The binder covers a surface of the WGR domain-containing protein where several β-strands meet a helix. Lysines and arginines are plentiful there, interspersed with aromatic, polar and a few acidic side chains.

Target sequence: MNLFWIKENKYYKIIFQPTLFGTMDVICAWGRIGGNLGNYKVISSKDNKDIELIIEDIKKRRKQRGYSLCS

The binder is an antibody Fv, with its heavy and light chains each numbered sequentially. Residues without a chain label belong to the target.

Starting design: VH: EVQLVESGGGLVKPGGSLRLSCAASGFTFSDYWMHWVRQTPEKRLEWVATINQDGSEKYFPDSVKGRFTISRDNAKNSLYLQMNSLRAEDTAVYYCARALKIGTEADSRQMAVWGQGTTVTVSS VL: DIVMTQTPLSLSVTPGQPASISCKSSQRLEDDADEDVLNWYLQKPGQSPQLLIYYATKRFSGVPDRFSGSGSGTDFTLKISRVEAEDVGVYYCMQGLSKPFTFGGGTKVEIK

Predicted complex (target, then binder):
């Protein structure tokens, strides 16, 4: 499931990507709406509990930075 | 266990050239962005160069652009700095440094592991 | 280029007392994800720099919790809640927002 945030003319999104090893990568991508290519990073997870902690941290930080979750 | 060891420093005259090496061990060298940072005699830290995992991206400040070249040999776990047209202001201790974690350009903005440094003196 | 200004230039601290170091940047350090790309390093006597804090507030692995980073935008602070003898050295801030990456001038911390 993908999550998407917006603040003014900026976006931040996460995409969950299964790996060949049965784990999940969390791909974080961000940038300006209507601008050139943004930036991204990949957070590796160990298990479902780790994924939950990663998501909780991202949600908390996006809210602290004034982003609004879309969907 | 993670280790970076610089070598190749020395005394050189202005206009001369020198090649620094950095031997990496204890981690998968090819997964990381790498940097060179220098420390002047006045103890100022100055970023000198950055290279990505496969050497396709290289970055320099204007002060060394065109004179310095960064390269890596992933098969030998080695990072290099070729310094040409050396000036007195290039006198410094040169450190190689590894990015915080494996990843993209966004993950290259922290220099987490540093070597012990090698001294370059540019003097007449 | 982004200029990084540290104050004070030096501190003499009694062991067990707090210390606070300021770093100011000439431009805001938020990236397009509104994260402050500000790092703190310690260089102990005779050693190379070591990372303490990244993204203004995050402690690097193995860094004691007596070290904390705070601030945002252009004003950043490193605090040591109780200075120990092993904390002696020169502290540097660094911005990683834009190339060239630039460092502050350093703050020397000594035990008195």
């Amino acid at each position: 499931m993908n999550l998407f945030w917006i603040k003014e003319n900026k976006y931040y999104k996460i995409i969950f990507q299964p790996t060949l090893f049965g784990t999940m990568d969390v791909i974080c991508a961000w940038g300006r709406i209507g601008g050139n290519l943004g930036n991204y990073k990949v957070i590796s997870s160990k298990d479902n509990k780790d994924i939950e902690l990663i998501i909780e941290d991202i949600k908390k930080r996006r809210k602290q930075r004034g982003y609004s979750l879309c969907s | 266990e993670v280790q970076l060891v610089e070598s190749g420093g020395g005394l050189v005259k202005p206009g001369g050239s020198l090649r620094l090496s950095c031997a990496a061990s204890g981690f998968t060298f090819s997964d990381y962005w790498m940097h060179w940072v220098r420390q002047t005699p006045e103890k100022r830290l100055e970023w000198v160069a950055t290279i990505n995992q496969d050497g396709s991206e290289k970055y320099f400040p204007d002060s060394v652009k065109g004179r310095f070249t960064i390269s890596r040999d992933n098969a030998k776990n080695s990072l290099y700095l070729q310094m040409n047209s050396l000036r007195a202001e290039d006198t410094a201790v040169y450190y190689c440094a590894r990015a915080l974690k494996i990843g993209t350009e966004a993950d290259s903005r922290q220099m987490a592991v540093w070597g012990q440094g090698t001294t370059v003196t540019v003097s007449s | 280029d982004i200029v990084m200004t540290q104050t004070p230039l030096s501190l003499s601290v009694t062991p067990g007392q707090p210390a606070s170091i300021s770093c100011k940047s000439s431009q805001r350090l938020e990236d397009d994800a509104d994260e402050d790309v500000l790092n703190w390093y310690l260089q102990k006597p005779g050693q190379s720099p070591q990372l303490l804090i990244y993204y203004a507030t995050k402690r690097f692995s193995g860094v004691p919790d007596r070290f904390s980073g705070s601030g945002s935008g252009t004003d950043f602070t490193l605090k040591i809640s109780r200075v120990e003898a092993e904390d002696v050295g020169v502290y540097y801030c660094m911005q990683g927002l834009s190339k060239p990456f630039t460092f502050g001038g350093g703050t020397k911390v000594e035990i008195k």

All structures and binding effects described here are computed, and none is an experimental measurement. Each design is compared with the baseline, the best design up to that point. The first baseline is the starting design, which cannot be placed on the target with confidence.

## Design 1: heavy T104G

Heavy T104G, in CDR-H3, is predicted to diminish binding. Glycine removes a hydroxyl-bearing side chain and frees the backbone, but neither version has a reliable pose from which to explain the loss.

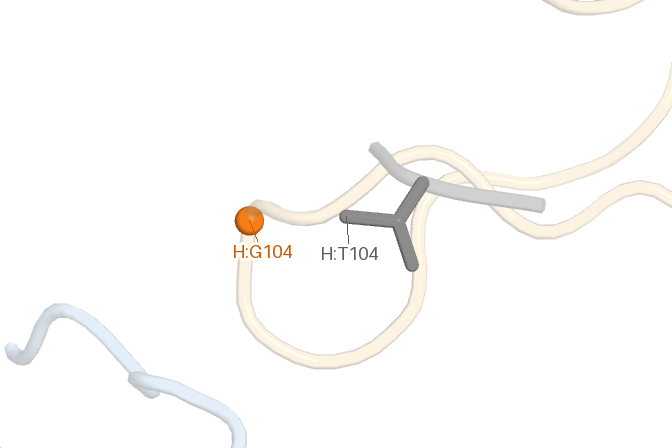
Heavy T104G, with the old binder laid onto the new pose, the old side chain gray and the new orange; target residues, blue elsewhere, are too distant to be drawn. In every panel, a dashed line is a polar contact in that particular model; the description keeps to bonds found in a majority of the models.

## Design 2: light E35D

With light E35D, in CDR-L1, computed binding goes down. The charge is retained on a shorter side chain, so reach may matter, although the binder's placement remains uncertain.

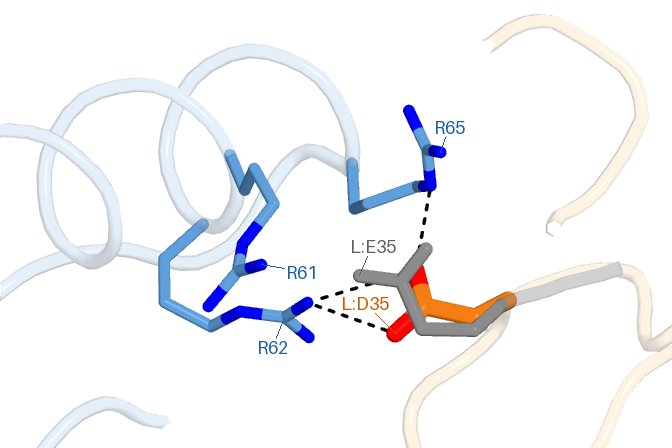
Light E35D with target R61, R62 and R65.

## Design 3: light D32E

The design carrying light D32E is predicted to bind more weakly. This substitution lengthens an acidic side chain in CDR-L1, and again there are no dependable contacts to interpret.

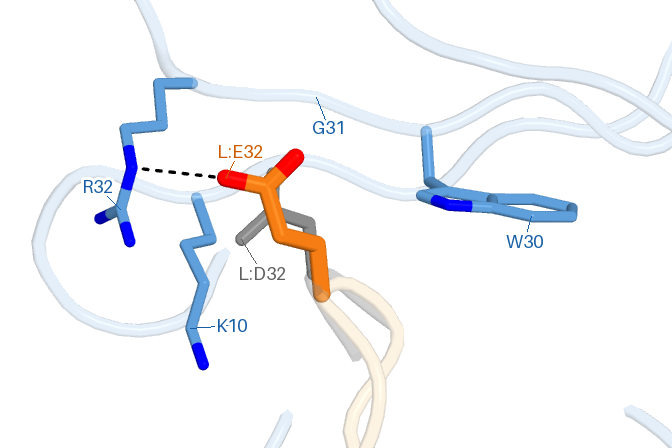
Light D32E with target K10, W30, G31 and R32.

## Design 4: heavy T104W + light D32Y

Heavy T104W + light D32Y is predicted to destabilize the complex. Both loops receive bulky aromatic residues without the binder settling into a defined pose, and the two effects cannot be separated.

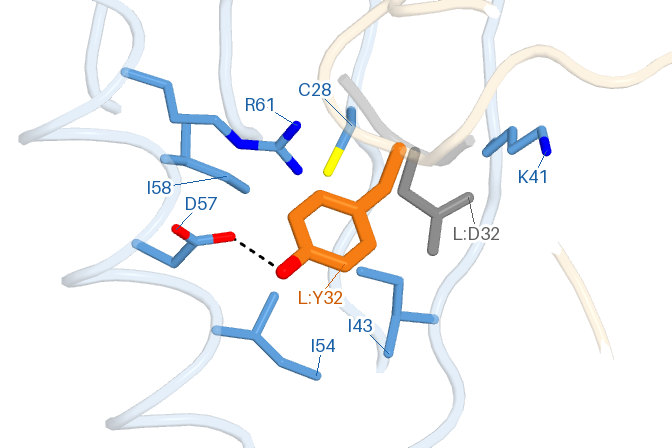
Light D32Y, with the old binder laid onto the new pose and target residues including K41, I43, D57 and R61.

## Design 5: heavy T104G + light K99L

Computed binding goes down with heavy T104G + light K99L. Exchanging a CDR-L3 lysine for leucine does not rescue the glycine substitution. The pose is still unresolved, and the starting design remains the baseline.

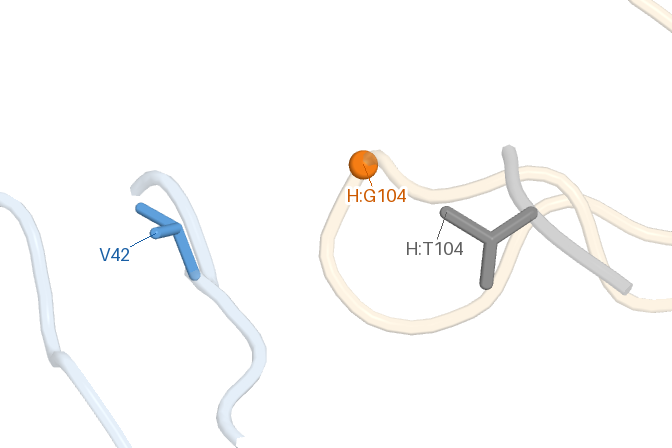
Heavy T104G near target V42, with the old binder laid onto the new pose.

## Design 6: heavy D107A

Heavy D107A is predicted to boost binding greatly and becomes the baseline. The binder now adopts a well-defined pose, with this CDR-H3 alanine resting against K41. Charge alone would favor an aspartate beside a lysine, so the gain more plausibly reflects a snug site where a methyl group fits and a carboxylate is costly to bury.

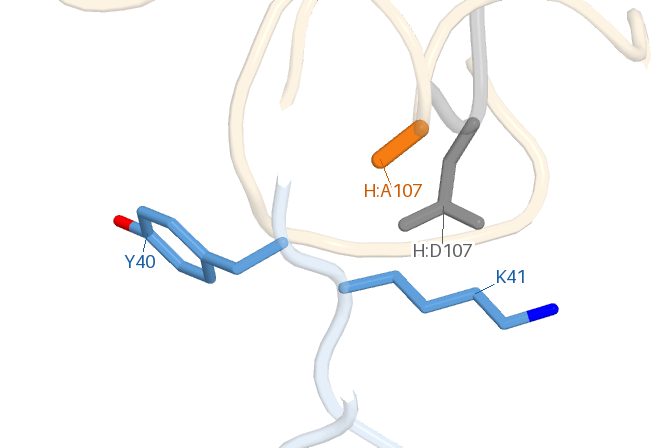
Heavy D107A with target Y40 and K41.

## Design 7: heavy A106T

The modelled interface deteriorates sharply with heavy A106T. In the baseline, this CDR-H3 alanine lies against W30 and N39; with threonine, the pose becomes uncertain. The β-branched side chain is probably too bulky for the space beside the tryptophan.

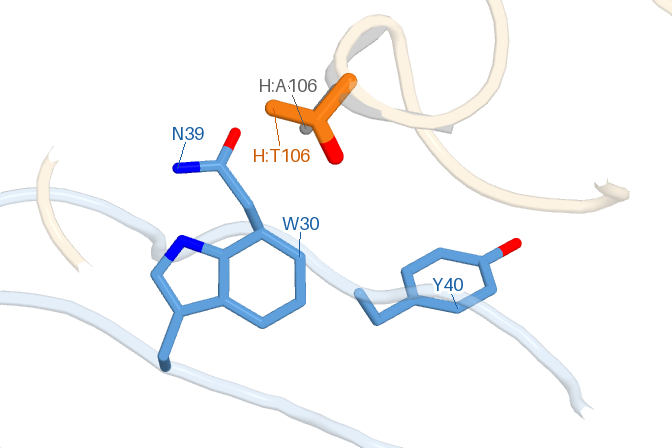
Heavy A106T with target W30, N39 and Y40.

## Design 8: light E35A + light Y55G

Light E35A + light Y55G is predicted to destabilize the complex severely. Light E35 forms salt bridges with R61, R62 and R65 on the helix, whereas light Y55, in CDR-L2, only grazes K41 and R61. Without these side chains, no reliable pose remains. Losing the arginines' counter-charge is the likelier cause, though the paired change cannot establish this.

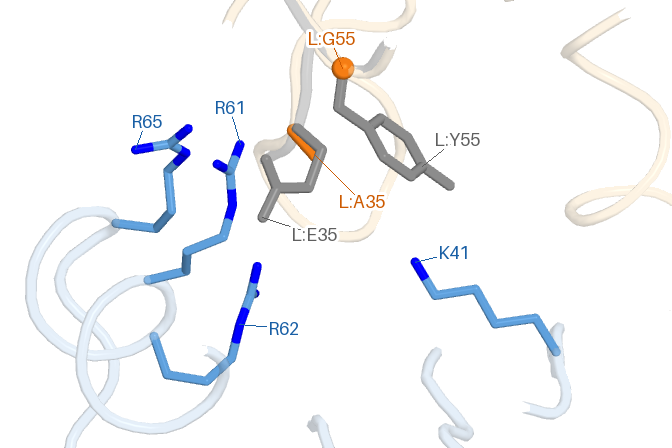
Light E35A + light Y55G, laid onto the baseline pose, with target K41, R61, R62 and R65.

## Design 9: heavy I102R + heavy A106G

With heavy I102R + heavy A106G, the Fv is predicted to bind more tightly, and both substitutions enter the baseline. The arginine keeps the isoleucine's packing and backbone hydrogen bond with V42, while adding a salt bridge to D25 and a hydrogen bond to S44. The glycine trades alanine's packing against W30 and N39 for a backbone hydrogen bond to N39.

Elsewhere, heavy T104 gains a hydrogen bond to N39, light D32 packs against R32, and light D34 against K7. The arginine's long reach to an acidic partner is an attractive explanation, but either substitution may contribute.

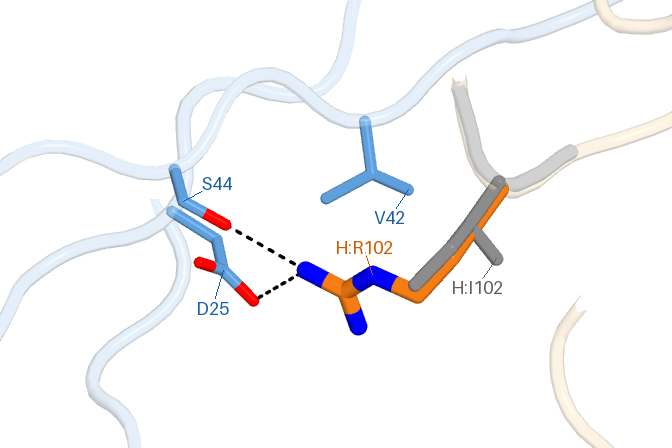
Heavy I102R with target D25, V42 and S44.

## Design 10: light A33G

Computed binding goes down steeply with light A33G. The alanine nestles against Y12 and W30, and its backbone hydrogen-bonds to R62. Glycine leaves the binder without a dependable pose, suggesting that the methyl group fills an aromatic niche, steadies CDR-L1, or both.

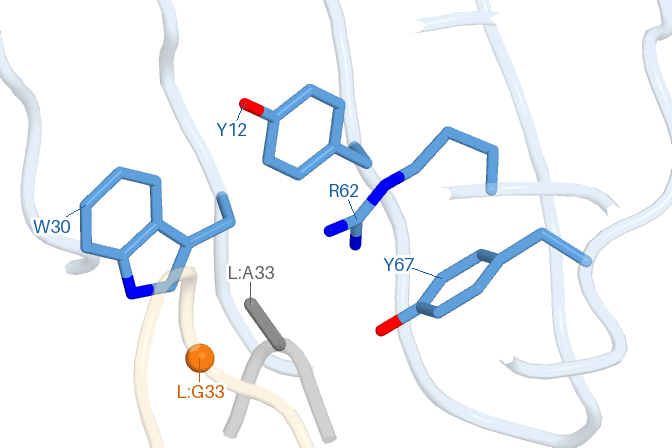
Light A33G with target Y12, W30, R62 and Y67.

## Design 11: heavy G106D

Heavy G106D is predicted to diminish binding greatly. In place of glycine's backbone hydrogen bond to N39, the aspartate packs against and hydrogen-bonds to both W30 and N39, so the contacts alone do not explain the loss. Crowding would be consistent with the threonine result, and burying a charge may add to the cost.

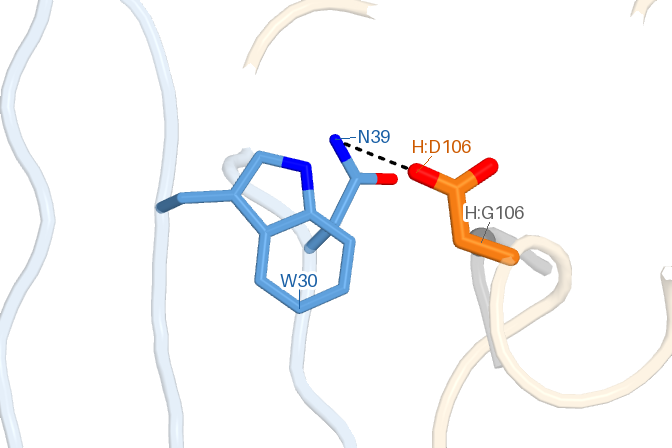
Heavy G106D with target W30 and N39.

## Design 12: heavy T104S + light D34K

The design with heavy T104S + light D34K is predicted to bind far more weakly, and its pose is uncertain. In the baseline, heavy T104 packs and hydrogen-bonds with N39 and Y40, while light D34 forms salt bridges with K7 and K10. Serine is a modest change, so placing a lysine among the target's lysines is the more probable culprit, though neither is isolated here.

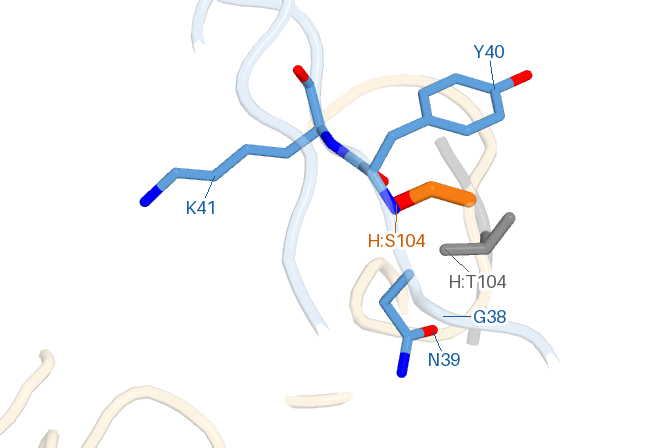
Heavy T104S, laid onto the baseline pose, with target G38, N39, Y40 and K41.

## Design 13: heavy T104G + light K58L

Heavy T104G + light K58L leaves computed binding about the same and is not carried forward. Glycine loses the threonine's side-chain contacts but keeps the backbone pairing with Y40, and heavy E105 gains a backbone hydrogen bond to N39. In CDR-L2, leucine still packs against R61, shedding both the lysine's salt bridge to D57 and its like-charge encounter with R61. These losses and gains may cancel.

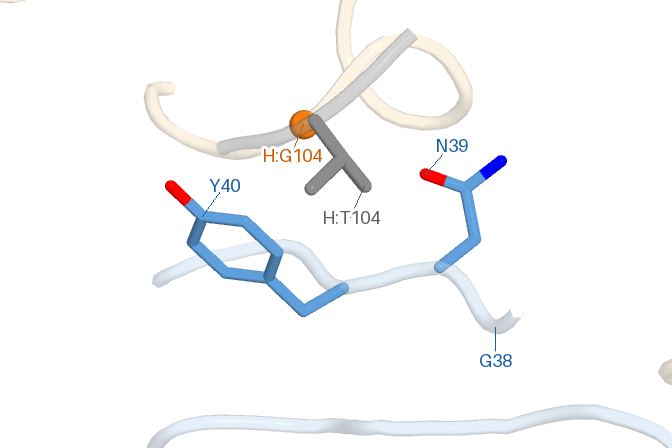
Heavy T104G with target G38, N39 and Y40.

## Design 14: heavy E105L

Heavy E105L is predicted to destabilize the complex strongly. The glutamate makes only glancing contact with N39, which does not explain why leucine leaves the pose undefined. An effect on the conformation or solvation of CDR-H3 is possible.

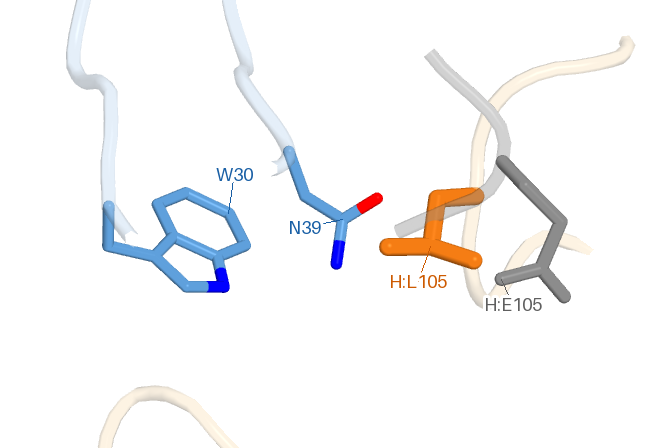
Heavy E105L with target W30 and N39.

## Design 15: light D34I

With light D34I, the modelled interface deteriorates drastically. The aspartate pairs with K7 and K10 and contacts R65 through packing and a backbone hydrogen bond. Isoleucine cannot form the salt bridges, and the binder loses its defined placement, which points to a need for negative charge here.

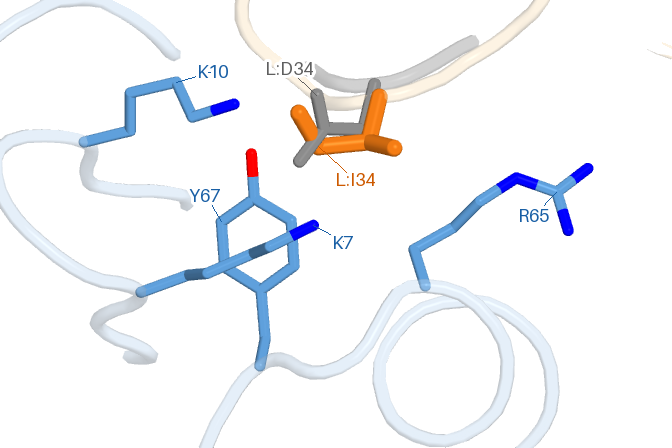
Light D34I, laid onto the baseline pose, with target K7, K10, R65 and Y67.

## Design 16: heavy E105I + light A33G

Heavy E105I + light A33G is predicted to diminish binding sharply, leaving no trustworthy pose. Removing the methyl group that meets Y12 and W30 is already very damaging alone, so the effect of isoleucine near N39 cannot be judged.

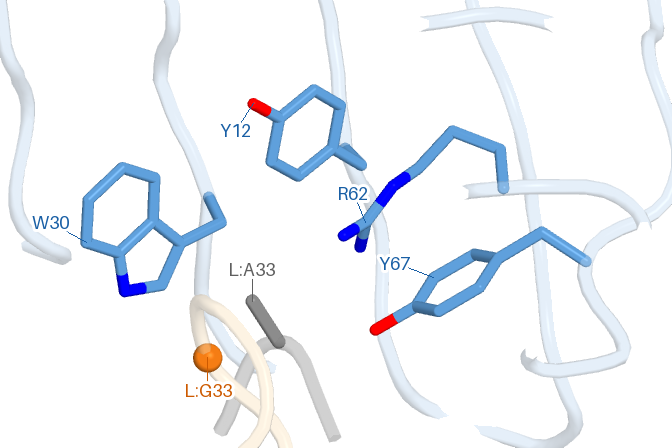
Light A33G with target Y12, W30, R62 and Y67.

## Design 17: heavy K101F

The modelled interface improves with heavy K101F, which joins the baseline. The lysine merely brushes K41, V42 and I43, whereas phenylalanine packs against K41 and I43, and light Y55 gains a hydrogen bond to K41. The ring probably suits the nonpolar surface formed by I43 and the aliphatic stem of K41, and removing a positive charge beside K41 may also help.

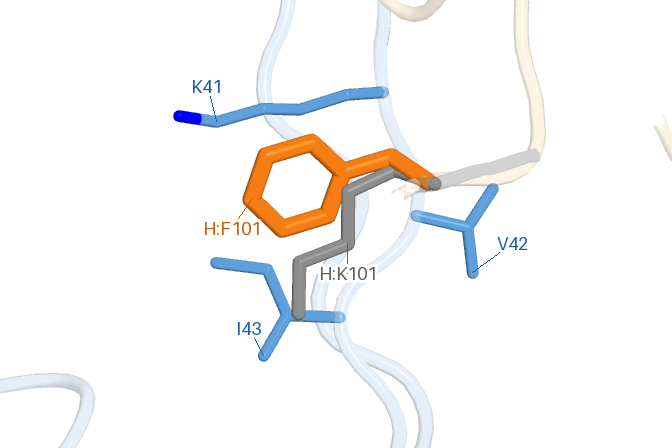
Heavy K101F with target K41, V42 and I43.

## The resulting interface

Design 17 is the best overall and is predicted to bind far more tightly than the starting design, in a confidently modelled pose. It carries heavy K101F + I102R + A106G + D107A, all in CDR-H3, with the light chain unchanged.

Final design: VH: EVQLVESGGGLVKPGGSLRLSCAASGFTFSDYWMHWVRQTPEKRLEWVATINQDGSEKYFPDSVKGRFTISRDNAKNSLYLQMNSLRAEDTAVYYCARALFRGTEGASRQMAVWGQGTTVTVSS VL: DIVMTQTPLSLSVTPGQPASISCKSSQRLEDDADEDVLNWYLQKPGQSPQLLIYYATKRFSGVPDRFSGSGSGTDFTLKISRVEAEDVGVYYCMQGLSKPFTFGGGTKVEIK

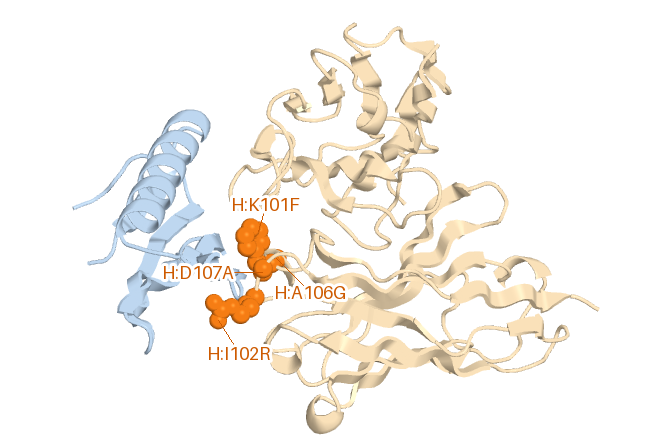
The final complex, with the target pale blue, the binder pale orange and side chains that differ from the start as orange spheres.

Along the target's strands, the predictions favor a CDR-H3 whose backbone pairs with V42 and Y40 through heavy positions 102 and 104. They favor an aromatic ring at heavy 101 against K41 and I43, and alanine at heavy 107. Arginine at heavy 102, reaching D25 and S44, is favored jointly with glycine at heavy 106.

On the basic patch around the helix, they favor an acidic CDR-L1, with light D32 facing R32, light D34 facing K7 and K10, and light E35 facing R61, R62 and R65. Between these, light A33 supplies a small nonpolar contact with Y12 and W30. The changes to avoid are removing or reversing these charges, trimming light A33 to glycine, enlarging heavy 106 beyond alanine, placing aspartate at heavy 107, and making heavy E105 hydrophobic, however slight its contact appears.